# Editing a minibinder against a putative tRNA methyltransferase

An arginine on a loop of the putative tRNA (cytidine(34)-2'-O)-methyltransferase, just after a threonine, offers a binder two kinds of chemistry: a charged tip to pair with and a long stem to lean against.

Target sequence: MNIVLFNPEIPQNTGNIARTCAATGATLHLIEPLGFSLSDKYLKRAGLDYWNLMTYHTYPDFGEFLRQHPDARMYFASTKAPRGYHEATYQDGDFLIFGCETRGLPENLLEQVYDRCIRIPMRPEARSLNLSNSVAIVLYEALRQTDFPGLSSQGHLTGRDEEPAPWLDYV

Starting minibinder, 81 residues: MSELERIFERIAKKIGLNEAPPLAEVVKASMDANEDVEEAVENYEHLIKALEKTYEWSGDKETKRYIELVKKFLKLLKEEL

Backbone model:
Amino acid sequence: MNIVLFNPEIPQNTGNIARTCAATGATLHLIEPLGFSLSDKYLKRAGLDYWNLMTYHTYPDFGEFLRQHPDARMYFASTKAPRGYHEATYQDGDFLIFGCETRGLPENLLEQVYDRCIRIPMRPEARSLNLSNSVAIVLYEALRQTDFPGLSSQGHLTGRDEEPAPWLDYV
Amino acid sequence: MSELERIFERIAKKIGLNEAPPLAEVVKASMDANEDVEEAVENYEHLIKALEKTYEWSGDKETKRYIELVKKFLKLLKEEL
């Protein structure tokens, strides 16, 4: 799966999305300009240990992204979309495209691809979800439909707690 | 409250930032990502560039107002150096 951020403005959102990409094996794509610096100092302070473990790509504009990915299957996330994100059929290697925090995606772009636009259902009075939450919701629906490829669905207890306590001691 | 948080609240009130709620959230989040005023100034210059790109494709008055507000915020923030 591929996550595309169109001119992201808030560094914490991109950092949270990068961690989600690292945890799921998704590739992160950033369409410049960004509203923040990608300097090594900033990335280390933001606690993004996963930046060294993940692949991400930057593009000077959306046109360059399209030229590099001419055969991409794309879905465009927007509150203006005509259908829910759950109504689309996702495939491995699909591109999930999200807009900037203040304005979303260009409406002139959305008009040209409106049948590929998807939204997260919300109450009518709600404005929007946080960008990192929106990415996680749509990505995990795509992963669910593709049966979580390469992901572990099971964990185990470690047995490292040597002094067990009653349940009530934890409340 | 941190020194940076006090600076943010003073400037935001002075320029009426809360009258633009989506921008107020972005500016606050960007401020919270920084350790000091010098770093904040650098990152707000990046934010202005991103908003200017958004204005190139949107042409809307609200985005133009956002650029003006961030530029006012940055000017006052630089006075804290």

That arginine is target Arg103. The binder's helix 3 runs from target Arg45, past the target's Pro33 to Ser37 loop, to Arg103, while helices 2 and 4 add further contacts. Each mutant is built on the baseline, the best design so far. All structures are predicted, and every outcome comes from comparing modelled interfaces rather than from measurement.

## p.Glu39Asp, p.His46Met and p.Leu51Arg

Q: What do p.Glu39Asp, p.His46Met and p.Leu51Arg do together in helix 3?

A: The calculation strongly disfavors them. Originally, binder Glu39 pairs with target Arg45, His46 lies along target Gly35 to Ser37, and Leu51 grazes target Glu9 and Thr102. The mutant cannot be placed reliably, and no single edit can be blamed.

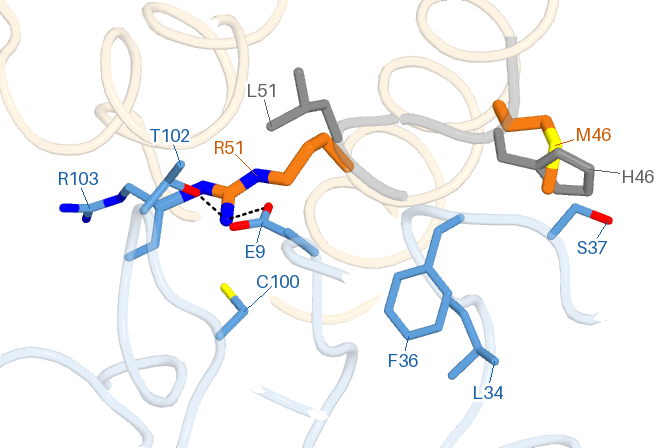
Edits p.His46Met and p.Leu51Arg, with old side chains gray, new ones orange, and target residues including Glu9 and Phe36 blue. Here and below, any dashes link polar atoms that lie close in one sampled model; the text follows the consensus of the predictions, so the two can differ.

## p.Thr54Gln and p.Thr63Val

Q: How do p.Thr54Gln in helix 3 and p.Thr63Val in helix 4 fare?

A: They are predicted to be harmless, but bring no gain and are dropped. Binder position 54 trades packing against target Arg103 for a hydrogen bond to target Glu9, while position 63 packs more closely against that arginine. The changes may offset each other.

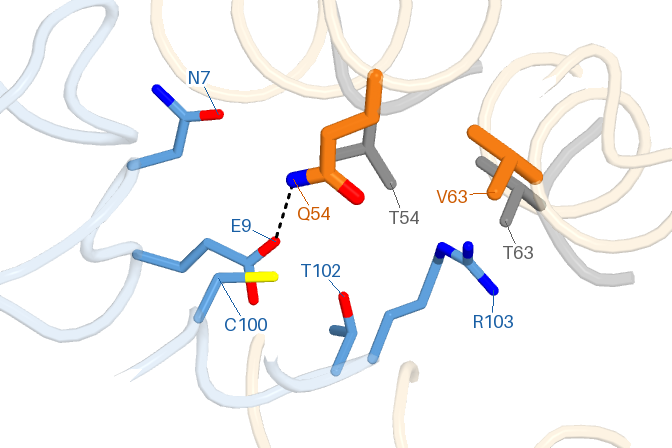
Edits p.Thr54Gln and p.Thr63Val with target Glu9 and Arg103.

## p.Glu39Arg, p.Asn43His and p.His46Tyr

Q: What if helix 3 takes p.Glu39Arg, p.Asn43His and p.His46Tyr?

A: By the model, this mutant is less likely to bind, and its position on the target is uncertain. Binder Arg39 may repel target Arg45, and the larger rings may disturb the original contacts at target Ser37, including a hydrogen bond from binder Asn43.

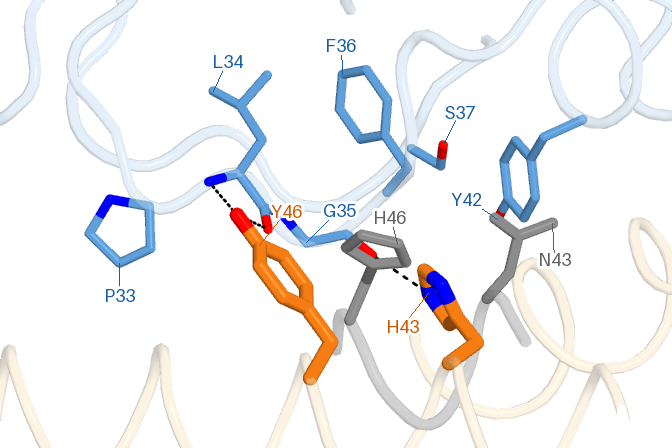
Edits p.Asn43His and p.His46Tyr with target Phe36, Ser37 and Tyr42.

## p.Trp57Phe

Q: What does a smaller aromatic, p.Trp57Phe, do late in helix 3?

A: It is predicted to be very helpful and becomes the baseline. Binder Phe57 keeps the tryptophan's contacts with target Phe6 and Pro106, leaves target Leu105, and adds a backbone hydrogen bond with target Asn108. Binder Glu62 and Thr63 now engage target Arg103, and binder Lys49 meets target Pro33, although a backbone bond to target Arg45 goes. The smaller ring may let the binder settle more closely.

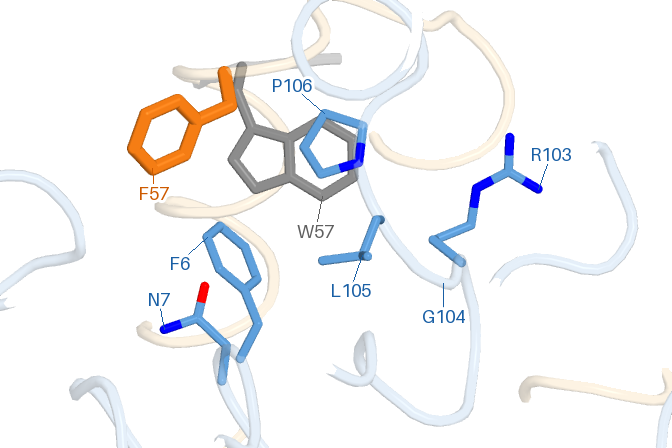
Edit p.Trp57Phe with target Phe6, Leu105 and Pro106.

## p.Leu51Lys

Q: How does p.Leu51Lys, a positive charge in helix 3, compare?

A: It is far less likely to bind, by the model. Where leucine only brushes the surface, lysine forms a salt bridge with target Glu9 and a hydrogen bond with target Thr102. Yet binder Lys49, Thr54 and Phe57 each lose packing, suggesting that the new bonds come at the expense of overall fit.

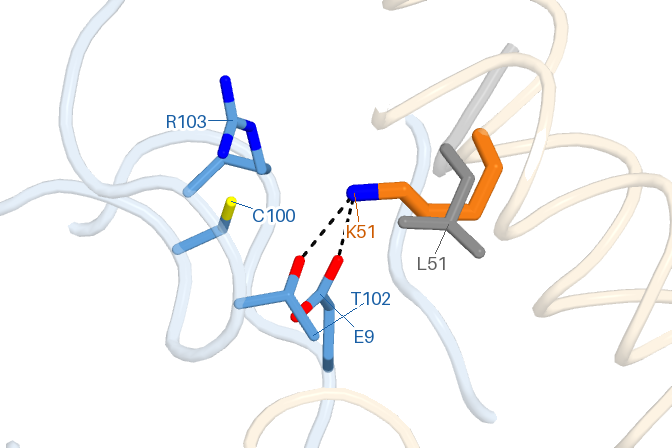
Edit p.Leu51Lys with target Glu9 and Thr102.

## p.Ala33Phe

Q: What comes of adding a ring to helix 2 with p.Ala33Phe?

A: The calculation is essentially indifferent, and alanine stays. Alanine touches target Tyr42, whereas phenylalanine also reaches target Pro11, Gln12, Arg45 and Ala46. The contacts do not explain why this earns nothing.

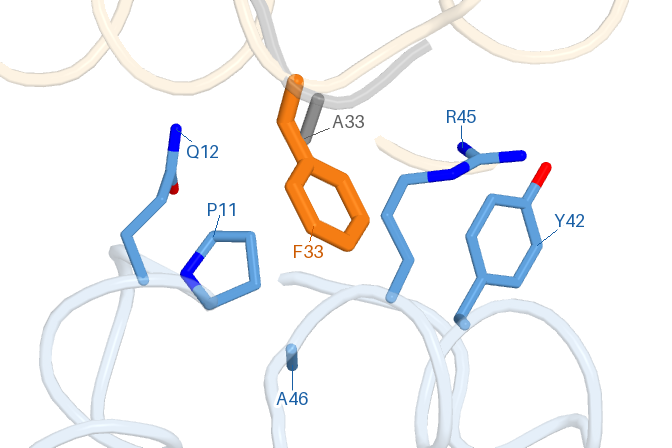
Edit p.Ala33Phe with target Pro11, Tyr42 and Arg45.

## p.Leu23Phe, p.Lys49Asn and p.Asp60Ala

Q: What about p.Leu23Phe in helix 2, p.Lys49Asn in helix 3 and p.Asp60Ala in the following loop?

A: The set is predicted to be very harmful, and no dependable complex emerges. In the baseline, binder Leu23 skims target Thr102, Lys49 rests on target Pro33, and Asp60 pairs with target Arg103. Losing that charge pair is a plausible cause, though it is not isolated here.

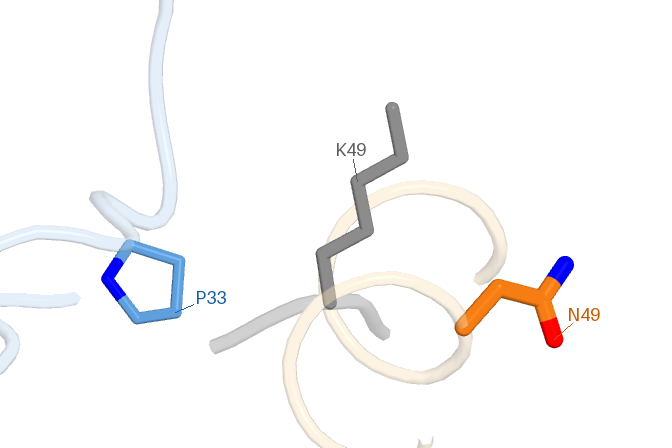
Edit p.Lys49Asn with target Pro33.

## p.Glu25Arg and p.Glu39Asn

Q: What happens when p.Glu25Arg and p.Glu39Asn replace acids in helices 2 and 3?

A: The calculation disfavors the pair. Binder position 25 loses a faint contact with target Arg127. Binder Asn39 hydrogen-bonds to target Tyr42 but, being neutral, gives up the salt bridge to target Arg45, which may be the greater cost.

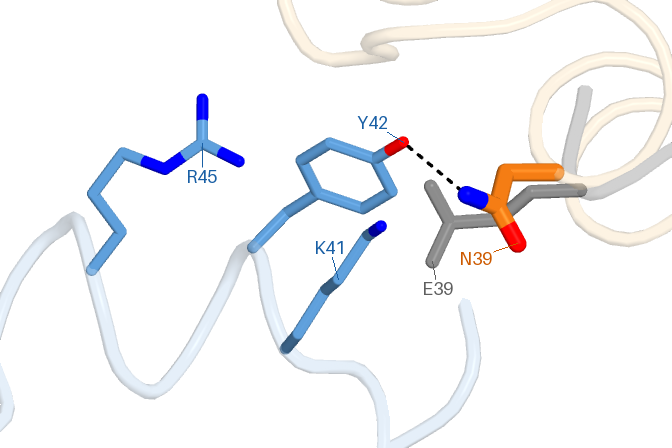
Edit p.Glu39Asn with target Lys41, Tyr42 and Arg45.

## p.Asp60His

Q: How does the loop after helix 3 respond to p.Asp60His?

A: Binding becomes much less likely, by the model. Histidine still touches target Arg103, but the salt bridge disappears, as do that arginine's contacts with binder Glu62 and Thr63. This lone edit suggests that aspartate holds the arginine where its neighbors can reach it.

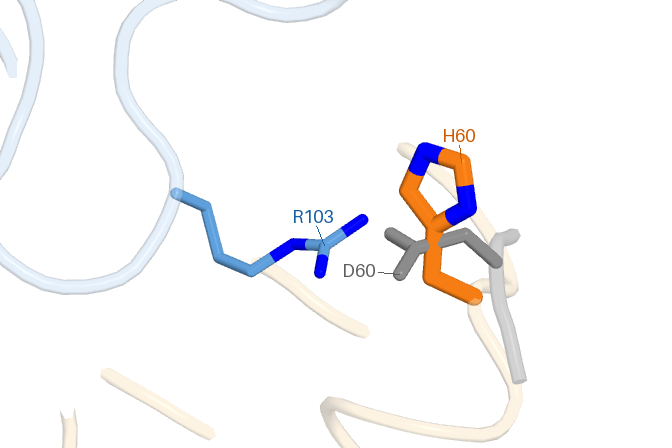
Edit p.Asp60His with target Arg103.

## p.Pro22Lys, p.Thr54Phe and p.Thr63Val

Q: What do p.Pro22Lys, p.Thr54Phe and p.Thr63Val do across helices 2, 3 and 4?

A: The calculation favors them, and all three enter the baseline. Binder position 22 swaps packing on target Arg127 for a hydrogen bond to target Ser128. Binder Phe54 keeps threonine's contact with target Arg103 and extends to target Phe6, Cys100 and Pro106, a nonpolar patch suited to a ring. Binder Val63 packs against the arginine instead of hydrogen-bonding to it. The credit cannot be divided among the edits.

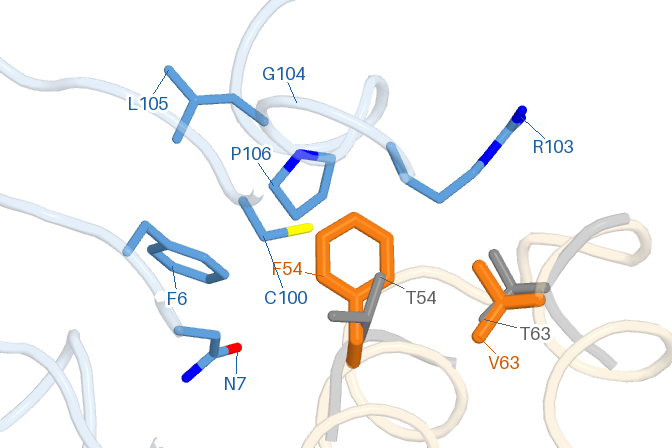
Edits p.Thr54Phe and p.Thr63Val with target Phe6, Cys100, Arg103 and Pro106.

## p.Asn34Val, p.Glu35Tyr and p.His46Phe

Q: How do the loop edits p.Asn34Val and p.Glu35Tyr fare with p.His46Phe in helix 3?

A: They are predicted to be harmful. Binder Val34 makes fuller contact with target Tyr42, and binder Phe46 keeps histidine's partners. Binder Tyr35 still lies against target Arg45 but cannot form glutamate's salt bridge, a possible reason for the decline.

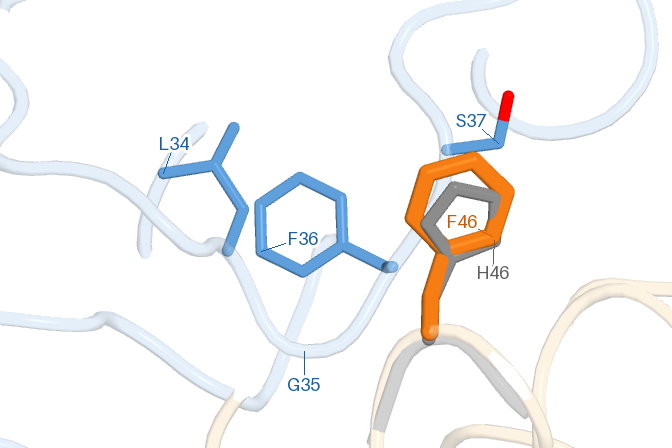
Edit p.His46Phe with target Gly35, Phe36 and Ser37.

## p.Leu23Val, p.Asn43Asp and p.Lys53Gly

Q: What follows from p.Leu23Val in helix 2 with p.Asn43Asp and p.Lys53Gly in helix 3?

A: The model finds this mutant less likely to bind. Binder position 23 remains peripheral, while Asp43 keeps the bond to target Ser37 but shifts from target Tyr42 to Phe36. Binder Gly53 loses lysine's contact with target Pro33 and may also loosen the helix.

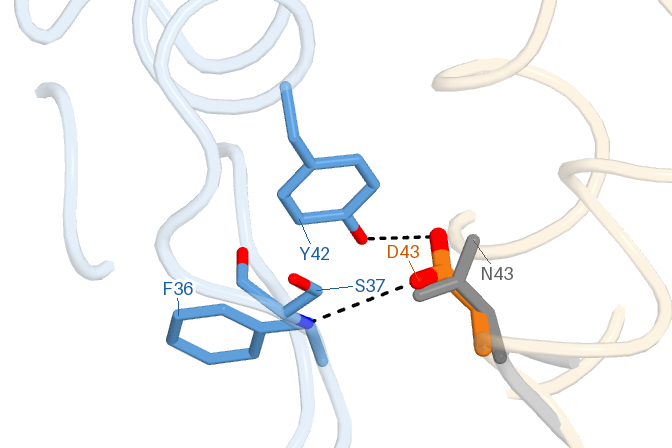
Edit p.Asn43Asp with target Phe36, Ser37 and Tyr42.

## p.Lys22Tyr, p.Glu39Asn and p.Ala50Val

Q: What if p.Lys22Tyr in helix 2 joins p.Glu39Asn and p.Ala50Val in helix 3?

A: This is heavily disfavored by the calculation. Binder Tyr22 exchanges the bond to target Ser128 for packing on target Arg127, and binder Asn39 hardly reaches target Arg45. Binder Val50 spreads beyond target Pro33 to Glu9 and Leu34. Its bulk may lift the helix, since binder Asn43, His46 and Leu47 all lose loop contacts.

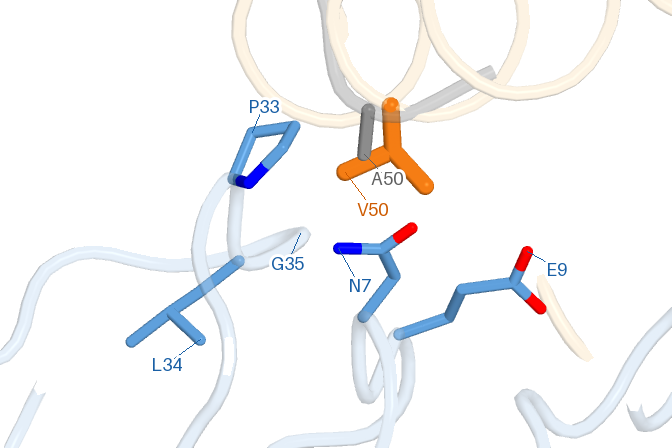
Edit p.Ala50Val with target Glu9, Pro33 and Leu34.

## p.Asn43Leu and p.His46Ile

Q: How does a more hydrophobic helix 3, with p.Asn43Leu and p.His46Ile, perform?

A: The predicted harm is large. Binder Leu43 cannot make asparagine's hydrogen bond to the target Ser37 backbone, and Ile46 retains only target Phe36. Binder Glu39 also loses its salt bridge. This stretch appears to need a polar partner.

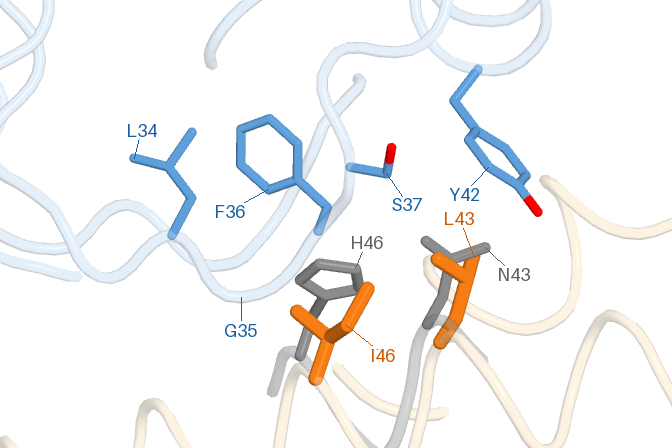
Edits p.Asn43Leu and p.His46Ile with target Phe36, Ser37 and Tyr42.

## p.Asn43Gln

Q: What does a longer amide, p.Asn43Gln, do in helix 3?

A: It is predicted to be harmless, without displacing the baseline. Like asparagine, glutamine bonds to the target Ser37 backbone and touches target Tyr42, so the amide may matter more than its reach.

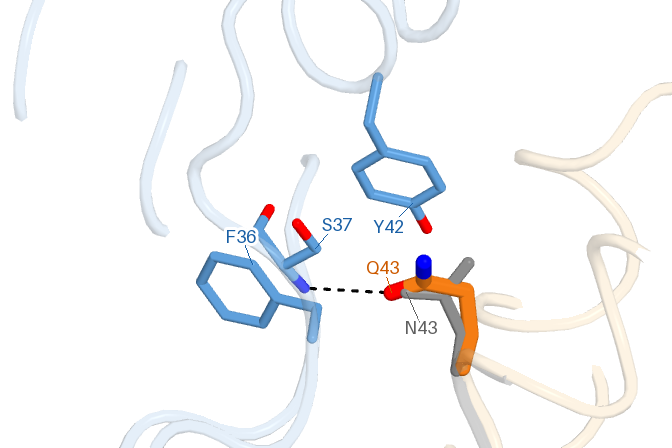
Edit p.Asn43Gln with target Ser37 and Tyr42.

## p.Ala33Phe on the current baseline

Q: How does p.Ala33Phe behave in this background?

A: The mutant is about as likely to bind, by the model, and is not kept. The ring again extends from target Tyr42 to Pro11, Gln12, Arg45 and Ala46, so there seems to be room here but little reward for filling it.

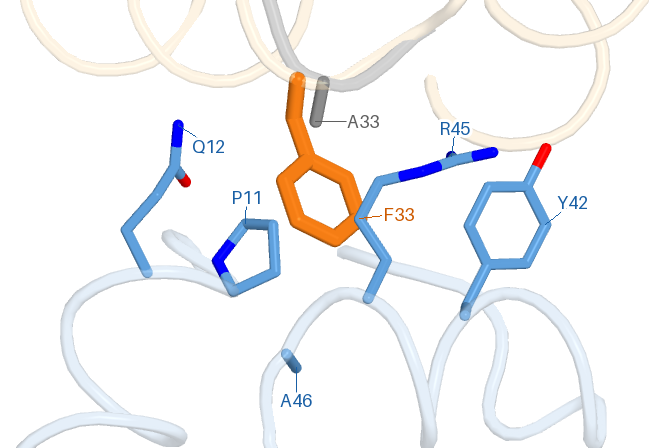
Edit p.Ala33Phe with target Gln12, Tyr42 and Ala46.

## p.Lys14Glu

Q: What does reversing a charge in helix 1 with p.Lys14Glu do?

A: The calculation has no clear preference, so lysine stays. Neither side chain makes lasting contact with the target.

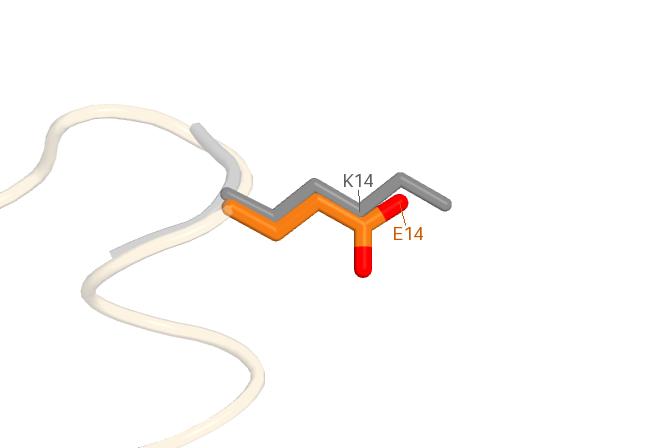
Edit p.Lys14Glu, with no target residue near enough to draw.

## p.Asn34Ser and p.Glu79Gly

Q: What about p.Asn34Ser in the loop after helix 2 and p.Glu79Gly in helix 4?

A: They are predicted to be helpful and are carried forward. Binder Asn34 only grazes target Tyr42, and neither Ser34 nor either residue at position 79 holds a target contact. Elsewhere, binder Lys22 gains packing on target Thr102, Phe57 shifts from target Phe6 to Asn108, and binder Ser58 leaves target Pro106. These contacts do not clearly explain the gain.

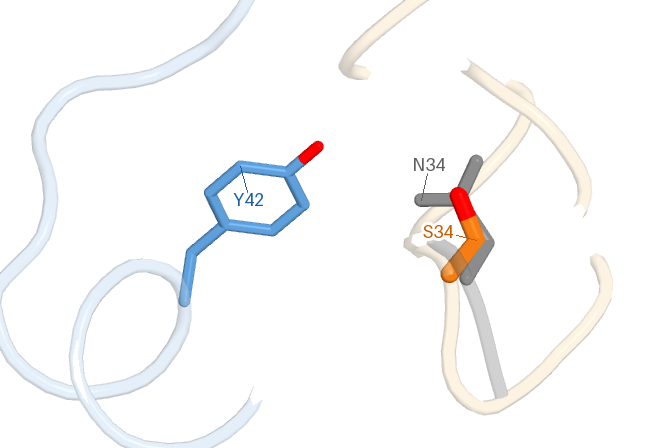
Edit p.Asn34Ser with target Tyr42.

## What this target wants

The best design carries p.Pro22Lys, p.Asn34Ser, p.Thr54Phe, p.Trp57Phe, p.Thr63Val and p.Glu79Gly. By the model, it is far more likely to bind than the start, and its interface is predicted with confidence.

Final sequence: MSELERIFERIAKKIGLNEAPKLAEVVKASMDASEDVEEAVENYEHLIKALEKFYEFSGDKEVKRYIELVKKFLKLLKGEL

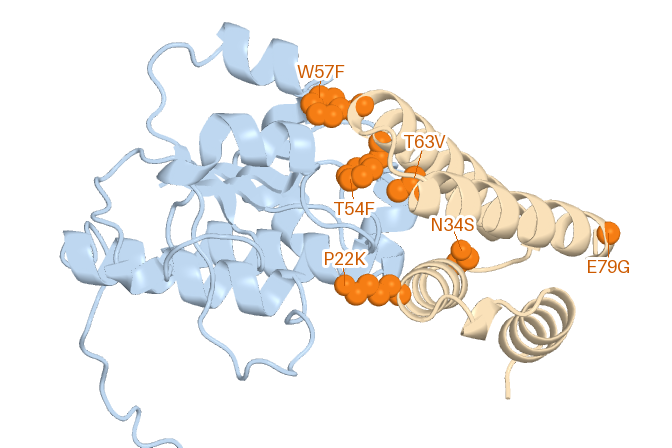
The final complex, with the target pale blue, the binder pale orange and side chains that differ from the start as orange spheres.

The predictions favor acids facing the target's arginines: binder Asp60 at target Arg103, and binder Glu35 and Glu39 at target Arg45, though only Asp60 is tested alone. Near target Pro106, they favor phenylalanine over tryptophan at binder position 57 and, as a group, binder Phe54 and Val63 against target Arg103 together with binder Lys22.

Along the target's Pro33 to Ser37 loop, the favored binders keep an amide at position 43, histidine at 46, a small residue at 50 and lysine at 53, although most of that evidence comes from combined edits. The predictions argue against a positive charge at binder position 51 and against giving up the arginine salt bridges, and they offer no reward for extra bulk at position 33.